# Fitting a two-helix minibinder to an anti-sigma factor antagonist

The site on this gammaproteobacterial anti-sigma factor antagonist posed a problem of mixed chemistry. Its largely helical surface set small glycine, alanine and serine residues among bulkier hydrophobic ones, with acids and lysines close by. A binder had to cover the oily parts while leaving polar groups either a partner or access to water.

Target sequence: MAGTETLNLPNRFDYSHHRKFDESYASLLSDETCKEIILDFSRVEYIDSAAIGMIVLLQKKCTNLQKIAKIKGAYGATVDILDMAHMQKLFEFI

Starting minibinder, 65 residues: NKILKRRIFKILVDIALPFLDFLEEVEKINEEEGNEEVEEIIEEIRFNMFEILHRLTKITDKLLQ

In silico complex, binder last:
């Protein structure tokens, strides 16, 4: 579907990935044809509190630019962590 | 000590998220002026917050092995 881009997150999604994560979405935020950004958690086995902050920052930037941020593919402990952090209030889970 | 690590994780998230909300409000106040120094300071502060969370995670991991 036009206007949707997916970011595939690594097996270990934590603070050490911060710069790569920021770089991966920077052009999507400036691309007016990109209306949705999907974060694909299907490979993620570990996430820390910094990474929660990192995706929340992305969601805030998306909202300011009238774009939609979505999450897909989370499993195992990662689902529990995202639920505990109330990410369903900020992201649509698909 | 899985329960304790999960509680600490939640505490760290509960600190980080309101802090990001605060920084967003400062950015909104700055939007009319577009002061580039303020923008750079905000970016530095966010980066430092993420690093602080990382260091706190490392401490708790070592203490709660």

All structures here were computed, and the binding outcomes were drawn from those models rather than measured.

In the starting design, the binder's first helix placed Phe9 against target Asp48, Ser49, Ile52, Ile81 and Met84. Val13, Leu17 and Leu20 continued the hydrophobic stripe, while Asp21 and Glu24 formed salt bridges with target Lys60. From the second helix, Phe50 reached target Tyr15, His18, Gly53, Met54 and Leu57.

Each variant was built on the current lead, the best design up to that point, and compared with it. Residues belong to the binder unless marked as the target's.

## Leu12Glu, Leu17Ile and Thr57Ser

Combining Leu12Glu, Leu17Ile and Thr57Ser left the ranking about level. Glu12 kept the leucine's contact with target Ser49 and added a hydrogen bond to it. Ile17 rested on target Val56 as Leu17 had, and position 57 still only grazed the surface. With no net benefit, the starting design remained the current lead.

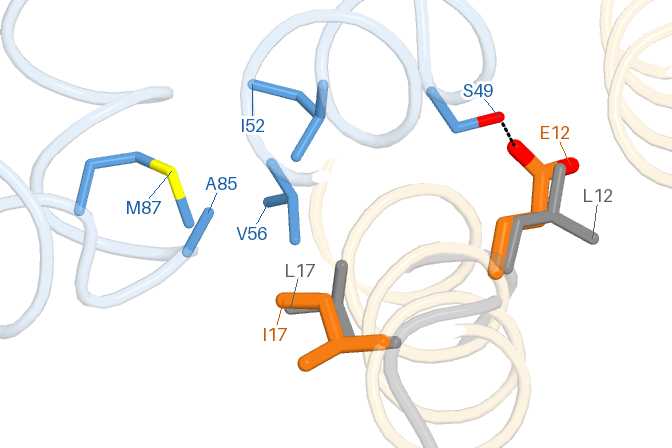
Leu17Ile and Leu12Glu, with old side chains gray, new ones orange, and target Ser49, Ile52, Val56, Ala85 and Met87 blue. Dashes in these pictures mark polar contacts in a single prediction; the text follows the consensus of the predictions, so the two can differ.

## Glu25Ile and Arg55Lys

The variant with Glu25Ile and Arg55Lys ranked higher and became the current lead. Neither position 25 in the first helix nor position 55 in the second touched the target consistently, before or after, so contacts did not explain the gain. An effect on the binder's own fold or charge was possible.

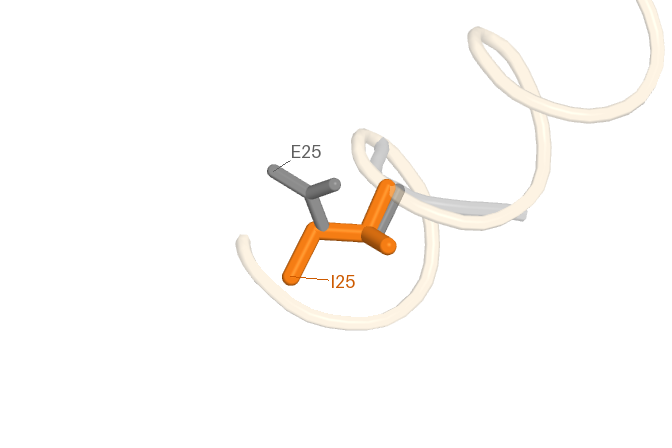
Glu25Ile, with no target residue near enough to be drawn.

## Leu17Ile

On its own, Leu17Ile made no appreciable difference to predicted affinity and was not kept. Both isomers lay against target Val56, and nearby Val13 picked up a contact with target Ala85. This spot apparently accepted either branching pattern in a medium-sized aliphatic side chain.

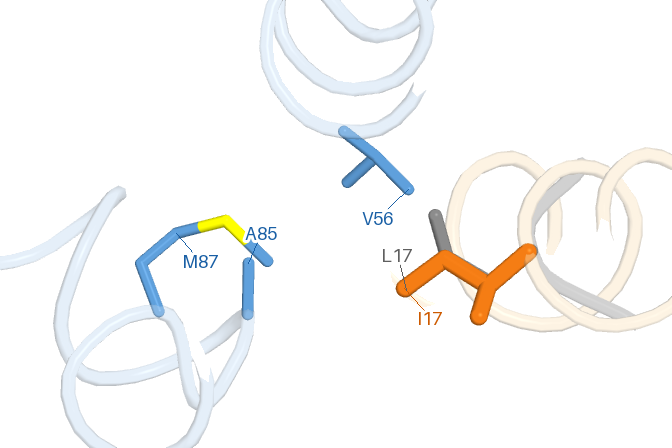
Leu17Ile beside target Val56, Ala85 and Met87.

## Arg6Ala, Leu17Asn, Arg46Asn and Leu53Val

With Arg6Ala, Leu17Asn, Arg46Asn and Leu53Val, the binder was predicted to bind far more weakly. The original residues had met target Met84, Val56, Leu57 and Ala50, respectively, all of them nonpolar. The variant could not be placed reliably, so its contacts were unknown. Shorter or more polar side chains probably stripped hydrophobic cover from both helices, though no single swap could be blamed.

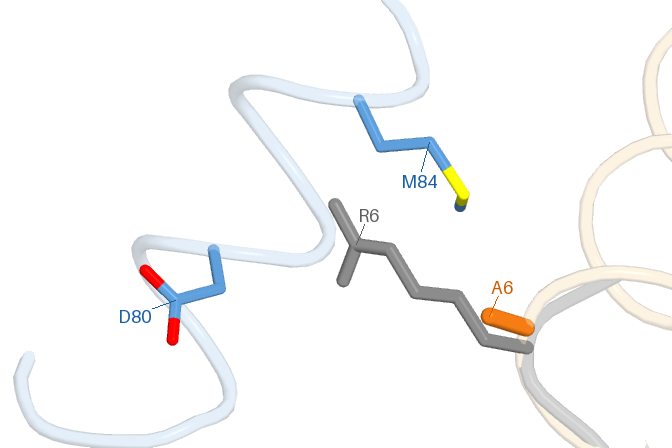
Arg6Ala near target Asp80 and Met84, with the variant superimposed on the earlier design's pose.

## Leu12Tyr, Leu17Ala and Glu24Asp

Leu12Tyr, Leu17Ala and Glu24Asp together ranked far lower, and the binder's position on the target became uncertain. In the current lead, Leu12 touched target Ser49, Leu17 covered target Val56, and Glu24 paired with target Lys60. Alanine removes most of a leucine's packing surface, aspartate holds its charge on a shorter arm, and tyrosine needs extra room. Any of these could have contributed.

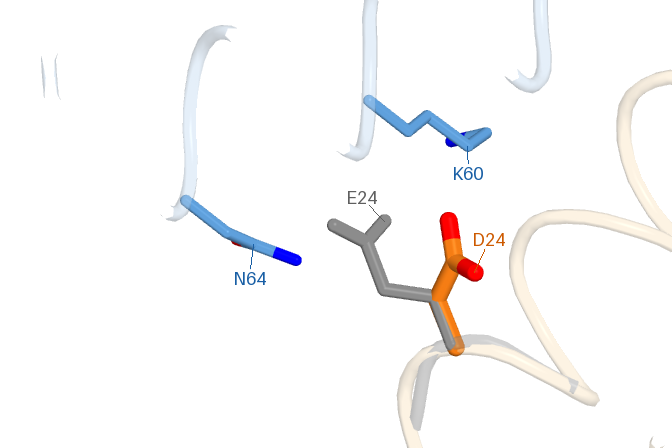
Glu24Asp near target Lys60 and Asn64, with the variant overlaid on the earlier design's pose.

## Lys10Tyr and Glu51Pro

The pairing of Lys10Tyr with Glu51Pro was expected to reduce affinity sharply. Position 10 still met target Met84, although Arg6 lost its contact with that methionine. Pro51 leaned on target Tyr15, which Glu51 had only brushed. These small shifts hardly accounted for so large a drop. Proline was a plausible cause, since it lacks the backbone amide hydrogen that a helix relies on, but it was not tested alone.

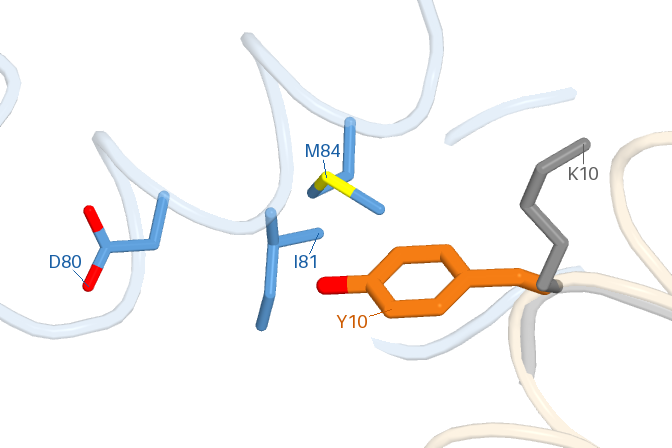
Lys10Tyr alongside target Asp80, Ile81 and Met84.

## Lys2Glu, Leu12Glu and Glu31Lys

A variant carrying Lys2Glu, Leu12Glu and Glu31Lys was predicted to bind more tightly, and all three swaps were carried forward. Glu12 again hydrogen-bonded to target Ser49, offering that polar residue a partner that leucine could not. Positions 2 and 31 stayed off the interface, and Arg6 let go of target Met84. Because Leu12Glu had also appeared in a neutral combination, its hydrogen bond could not take sole credit.

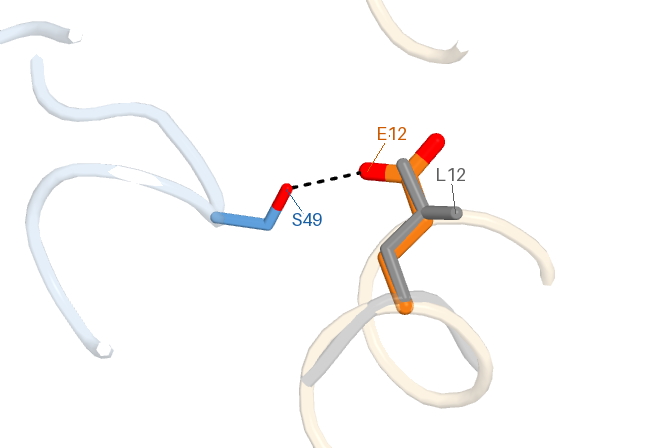
Leu12Glu next to target Ser49.

## Glu12Ile, Lys28Phe and Thr57Lys

Introducing Glu12Ile, Lys28Phe and Thr57Lys sent the ranking far lower and left no trustworthy model of the complex. Isoleucine's side chain could not reproduce the hydrogen bond from Glu12 to target Ser49. Lys28 had only skimmed target Asn64, as Thr57 had skimmed target Tyr46, Asp48 and Ser49. Bulkier residues at these margins may have added crowding to the loss of a polar contact.

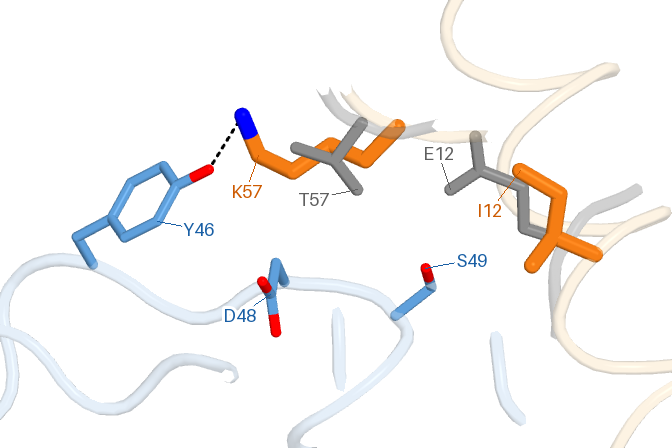
Thr57Lys and Glu12Ile with target Tyr46, Asp48 and Ser49.

## Glu12Lys, Ile45Glu and Thr57Ser

Together, Glu12Lys, Ile45Glu and Thr57Ser were expected to reduce affinity. Lys12 stayed against target Ser49 but lost the hydrogen bond, and Phe50 lost a contact with target Ala50. Position 57 remained marginal, and position 45 remained outside the interface. The result fitted a preference for glutamate at position 12, although putting a charge in place of Ile45 might also have disturbed the binder's own packing.

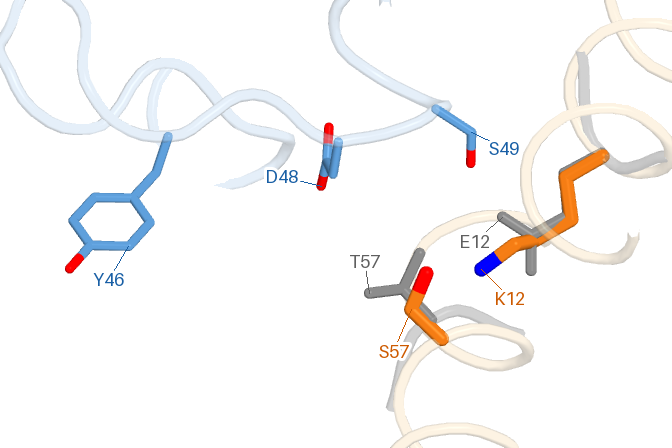
Glu12Lys and Thr57Ser near target Tyr46, Asp48 and Ser49.

## Glu12Gln, Leu17Phe and Glu24Asp

The combination of Glu12Gln, Leu17Phe and Glu24Asp ranked lower. Gln12 preserved the hydrogen bond to target Ser49, and Phe17 reached target Met87 as well as Val56. Asp24 still touched target Lys60 but traded the salt bridge for a hydrogen bond to target Asn64, which Lys28 also engaged. Arg6 regained target Met84, while Phe50 left target Ala50. The added contacts may have been worth less than the lost charge pair, but the swaps were not separated.

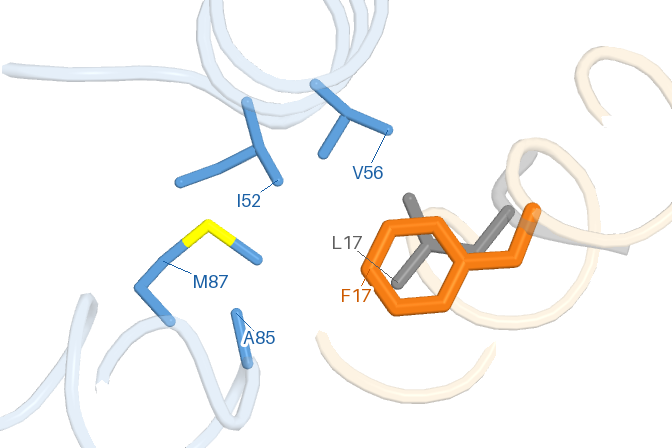
Leu17Phe among target Ile52, Val56, Ala85 and Met87.

## Phe9Trp and His54Tyr

After Phe9Trp and His54Tyr, the binder was predicted to bind more weakly. Trp9 retained all of the phenylalanine's partners and added target Ala85, while Tyr54 sat against target Tyr15 as the histidine had. No lost contact explained the decline. One or both of the larger aromatic side chains may simply have fitted less comfortably.

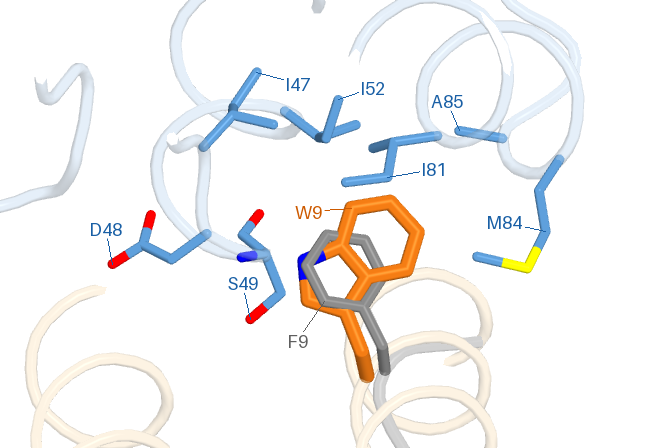
Phe9Trp with target Ile47, Asp48, Ser49, Ile52, Ile81, Met84 and Ala85.

## Phe19Thr, Phe22Ile, Ile41Met and Phe47Leu

The set of Phe19Thr, Phe22Ile, Ile41Met and Phe47Leu was expected to enhance affinity, and this variant took over as the current lead. Only position 47 met the target, where leucine settled against target His18, a residue the phenylalanine had scarcely reached.

Elsewhere, Arg6 recovered target Met84, Phe9 exchanged target Asp48 for Ala85, Phe50 lost target Ala50, and Glu43 came near the like charge of target Asp22. A better fit at position 47 was one possible reason for the gain, but the other three swaps could have helped by adjusting how the helices sat together.

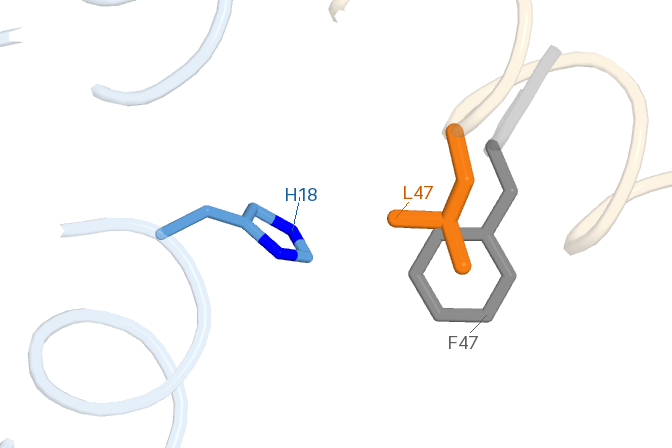
Phe47Leu beside target His18.

## Arg6Ile, Phe9Leu, Val13Trp and Leu53Ser

Bearing Arg6Ile, Phe9Leu, Val13Trp and Leu53Ser, this variant ranked far lower, and no dependable binding arrangement emerged. Arg6, Phe9 and Val13 had jointly covered the hydrophobic patch of target Ile52, Ile81, Met84 and Ala85, while Leu53 had covered target Ala50. Removing the ring at position 9 and adding a large one at position 13 probably spoiled the match in shape. Serine at position 53 also offered little nonpolar surface.

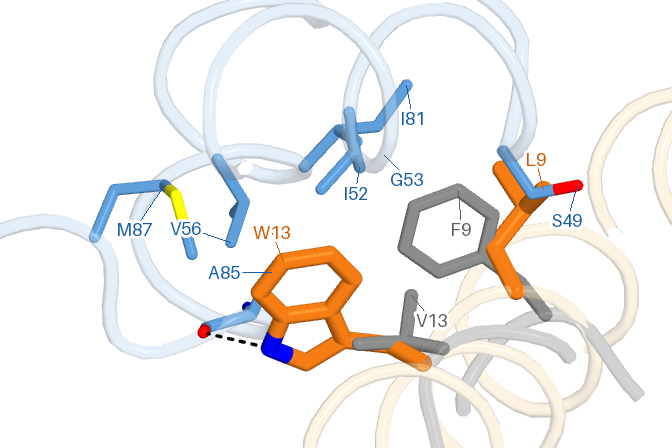
Phe9Leu and Val13Trp with target Ser49, Ile52, Gly53, Val56, Ile81, Ala85 and Met87.

## Arg6Val, Glu51Ser and Leu53Tyr

For Arg6Val, Glu51Ser and Leu53Tyr, the prediction was much weaker binding. Val6 and Ser51 maintained the contacts with target Met84 and Tyr15, respectively. Tyr53, however, only grazed target Ser49 and Ala50, whereas leucine had rested against the alanine. Phe50 shifted from target His18 and Leu57 toward Ala50, and Phe9 from target Ala85 toward Asp48. This suggested that tyrosine was too bulky here and displaced its neighbours, though the other swaps could have shared the blame.

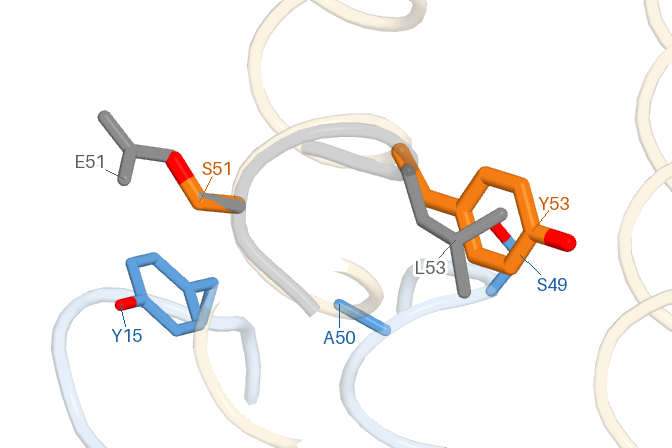
Leu53Tyr and Glu51Ser near target Tyr15, Ser49 and Ala50.

## Leu17Phe, Leu20Glu and Phe50Lys

Leu17Phe, Leu20Glu and Phe50Lys were jointly expected to reduce affinity greatly. Phe17 added target Met87 and Leu90 to its contact with target Val56. Glu20 left target Gly53 and Val56 for Leu57, while staying against target Lys60. Lys50 formed a salt bridge with target Asp22 but gave up target Gly53 and Leu57.

Positions 20 and 50 had thus both withdrawn from the target's glycine. Having no side chain, glycine leaves a hollow that a nonpolar group can fill, and the new salt bridge probably could not repay the cost of uncovering it.

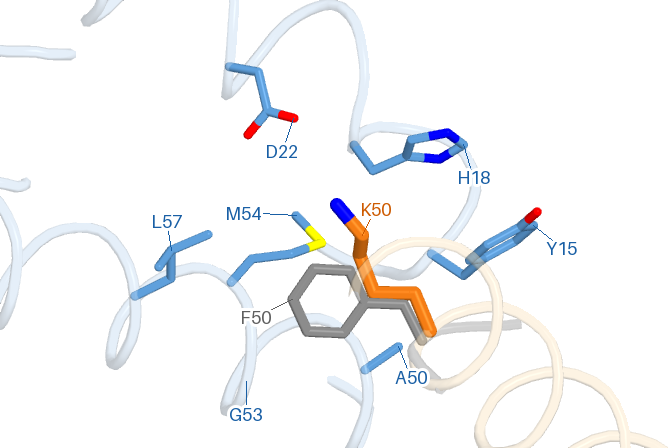
Phe50Lys amid target Tyr15, His18, Asp22, Ala50, Gly53, Met54 and Leu57.

## Phe50Trp

With Phe50Trp alone, the binder was predicted to bind more tightly, and the swap joined the current lead. Tryptophan held on to target Tyr15, His18, Gly53 and Met54, though not Leu57. Meanwhile Leu47 lost target His18, Phe9 moved from target Ala85 back to Asp48, and Arg46 approached the like charge of target Lys61.

Here the gain belonged to one swap, even though that residue acquired no new partner. The broader indole ring probably filled the space over the target's glycine more fully, between its aromatic and methionine neighbours.

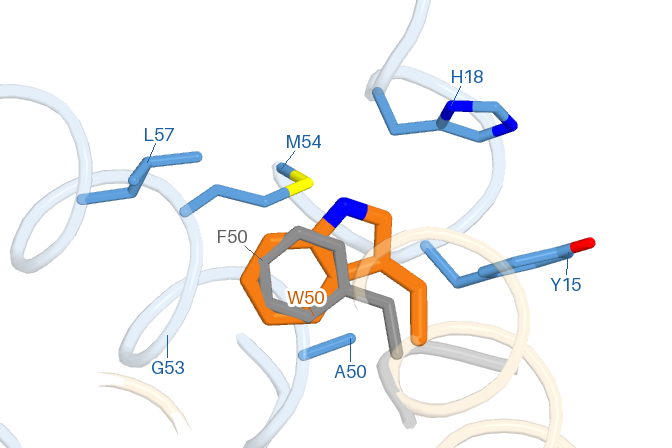
Phe50Trp amid target Tyr15, His18, Ala50, Gly53, Met54 and Leu57.

## Ile3Lys, Leu17Phe, Arg46Tyr and Trp50Phe

The variant combining Ile3Lys, Leu17Phe, Arg46Tyr and Trp50Phe ranked lower. Position 3 stayed clear of the target, and Phe17 again extended to target Met87 and Leu90. Tyr46 kept the contact with target Leu57 while removing a positive charge near target Lys61. Arg6 gained a salt bridge to target Asp80, but Val13 lost target Ile52. Phe50 touched target Leu57 in place of His18. Undoing the tryptophan swap was a likely contributor, given its benefit in isolation.

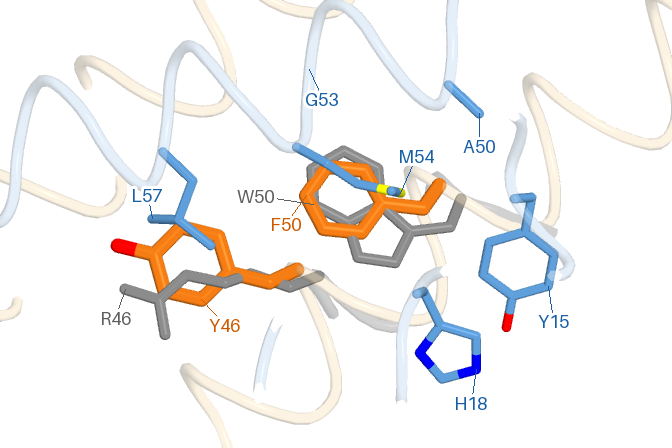
Trp50Phe and Arg46Tyr with target Tyr15, His18, Ala50, Gly53, Met54 and Leu57.

## Arg6Lys

Arg6Lys left expected affinity essentially unchanged, and the current lead kept its arginine. Lysine lay against target Met84 just as arginine had. Both carry a positive charge on a long aliphatic stem, and that stem was probably what suited the methionine.

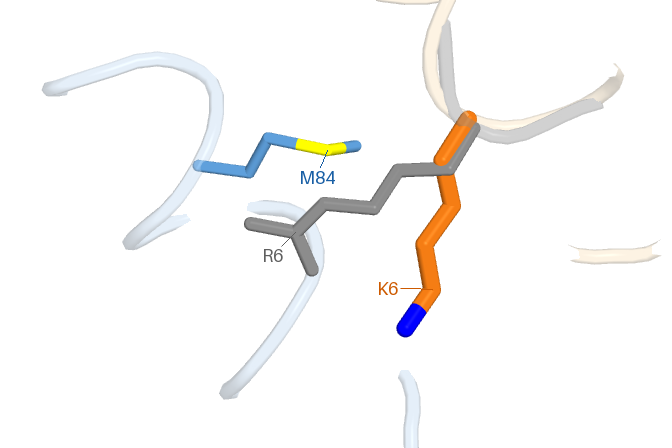
Arg6Lys next to target Met84.

## Arg6Phe, Leu20Glu and His54Trp

Given Arg6Phe, Leu20Glu and His54Trp, the binder was predicted to bind more weakly. Phe6 and Trp54 preserved the contacts with target Met84 and Tyr15, respectively. Glu20 once more abandoned target Gly53 and Val56 for Leu57, and Trp50 lost target His18. Extra packing by Phe9 and Val13, and relief of the like-charge approaches at Glu43 and Arg46, did not compensate. Both Leu20Glu variants had fared poorly, suggesting that a carboxylate was ill suited to this nonpolar spot, although the swap was never isolated.

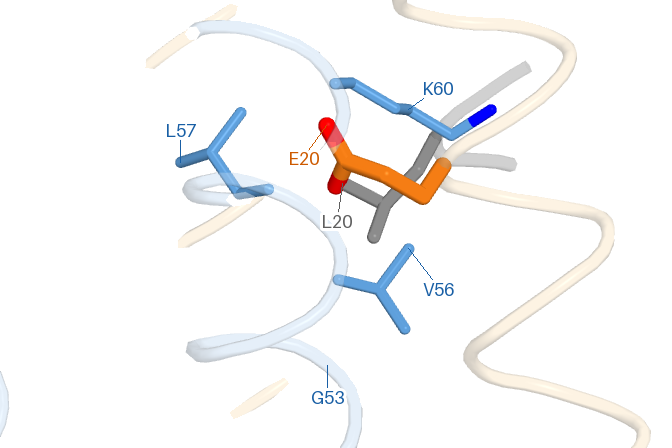
Leu20Glu beside target Gly53, Val56, Leu57 and Lys60.

## The resulting design

The best design overall was the one produced by Phe50Trp. It also carried Lys2Glu, Leu12Glu, Phe19Thr, Phe22Ile, Glu25Ile, Glu31Lys, Ile41Met, Phe47Leu and Arg55Lys. It ranked far higher than the starting design, and its interface was predicted with confidence.

Final sequence: NEILKRRIFKIEVDIALPTLDILEIVEKINKEEGNEEVEEMIEEIRLNMWEILHKLTKITDKLLQ

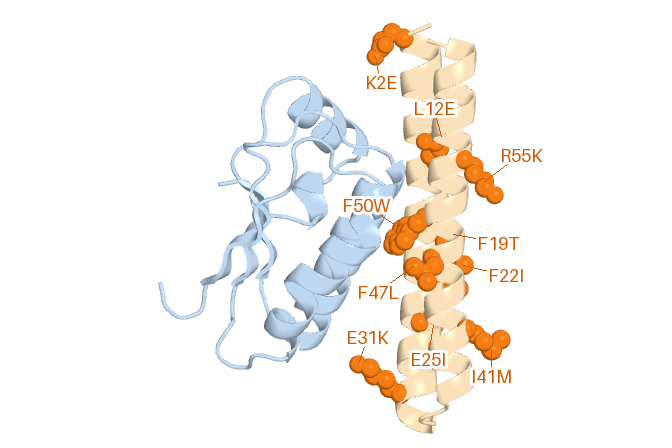
The whole final complex, with the target pale blue, the binder pale orange, and side chains that differ from the start as orange spheres.

## What the target wanted from a binder

The predictions favored two aromatic anchors. Tryptophan at position 50 covered target Tyr15, His18, Gly53 and Met54, and was the only improvement traced to a single swap. Phenylalanine at position 9 covered the patch around target Ile52, Ile81 and Met84, where variants containing tryptophan or leucine ranked lower. Around these anchors, the favored side chains were aliphatic: valine at 13, leucine or isoleucine at 17, and leucine at 20 and 53.

At the polar edges, the best models had Glu12 hydrogen-bonded to target Ser49, and Asp21 and Glu24 paired with target Lys60. Arginine or lysine at 6 served against target Met84, while Glu51 and His54 lay against target Tyr15. Swaps outside the interface also mattered, for reasons the contacts did not reveal.

The warnings came from combined swaps and were therefore less certain. The predictions disfavored variants with charges at 20 or 50, small, polar or aromatic residues at 17, a shortened acid at 24, large rings at 13, 53 or 54, or proline within the second helix. Overall, they favored side chains matched to the local size and polarity of the target over those that merely touched more of it.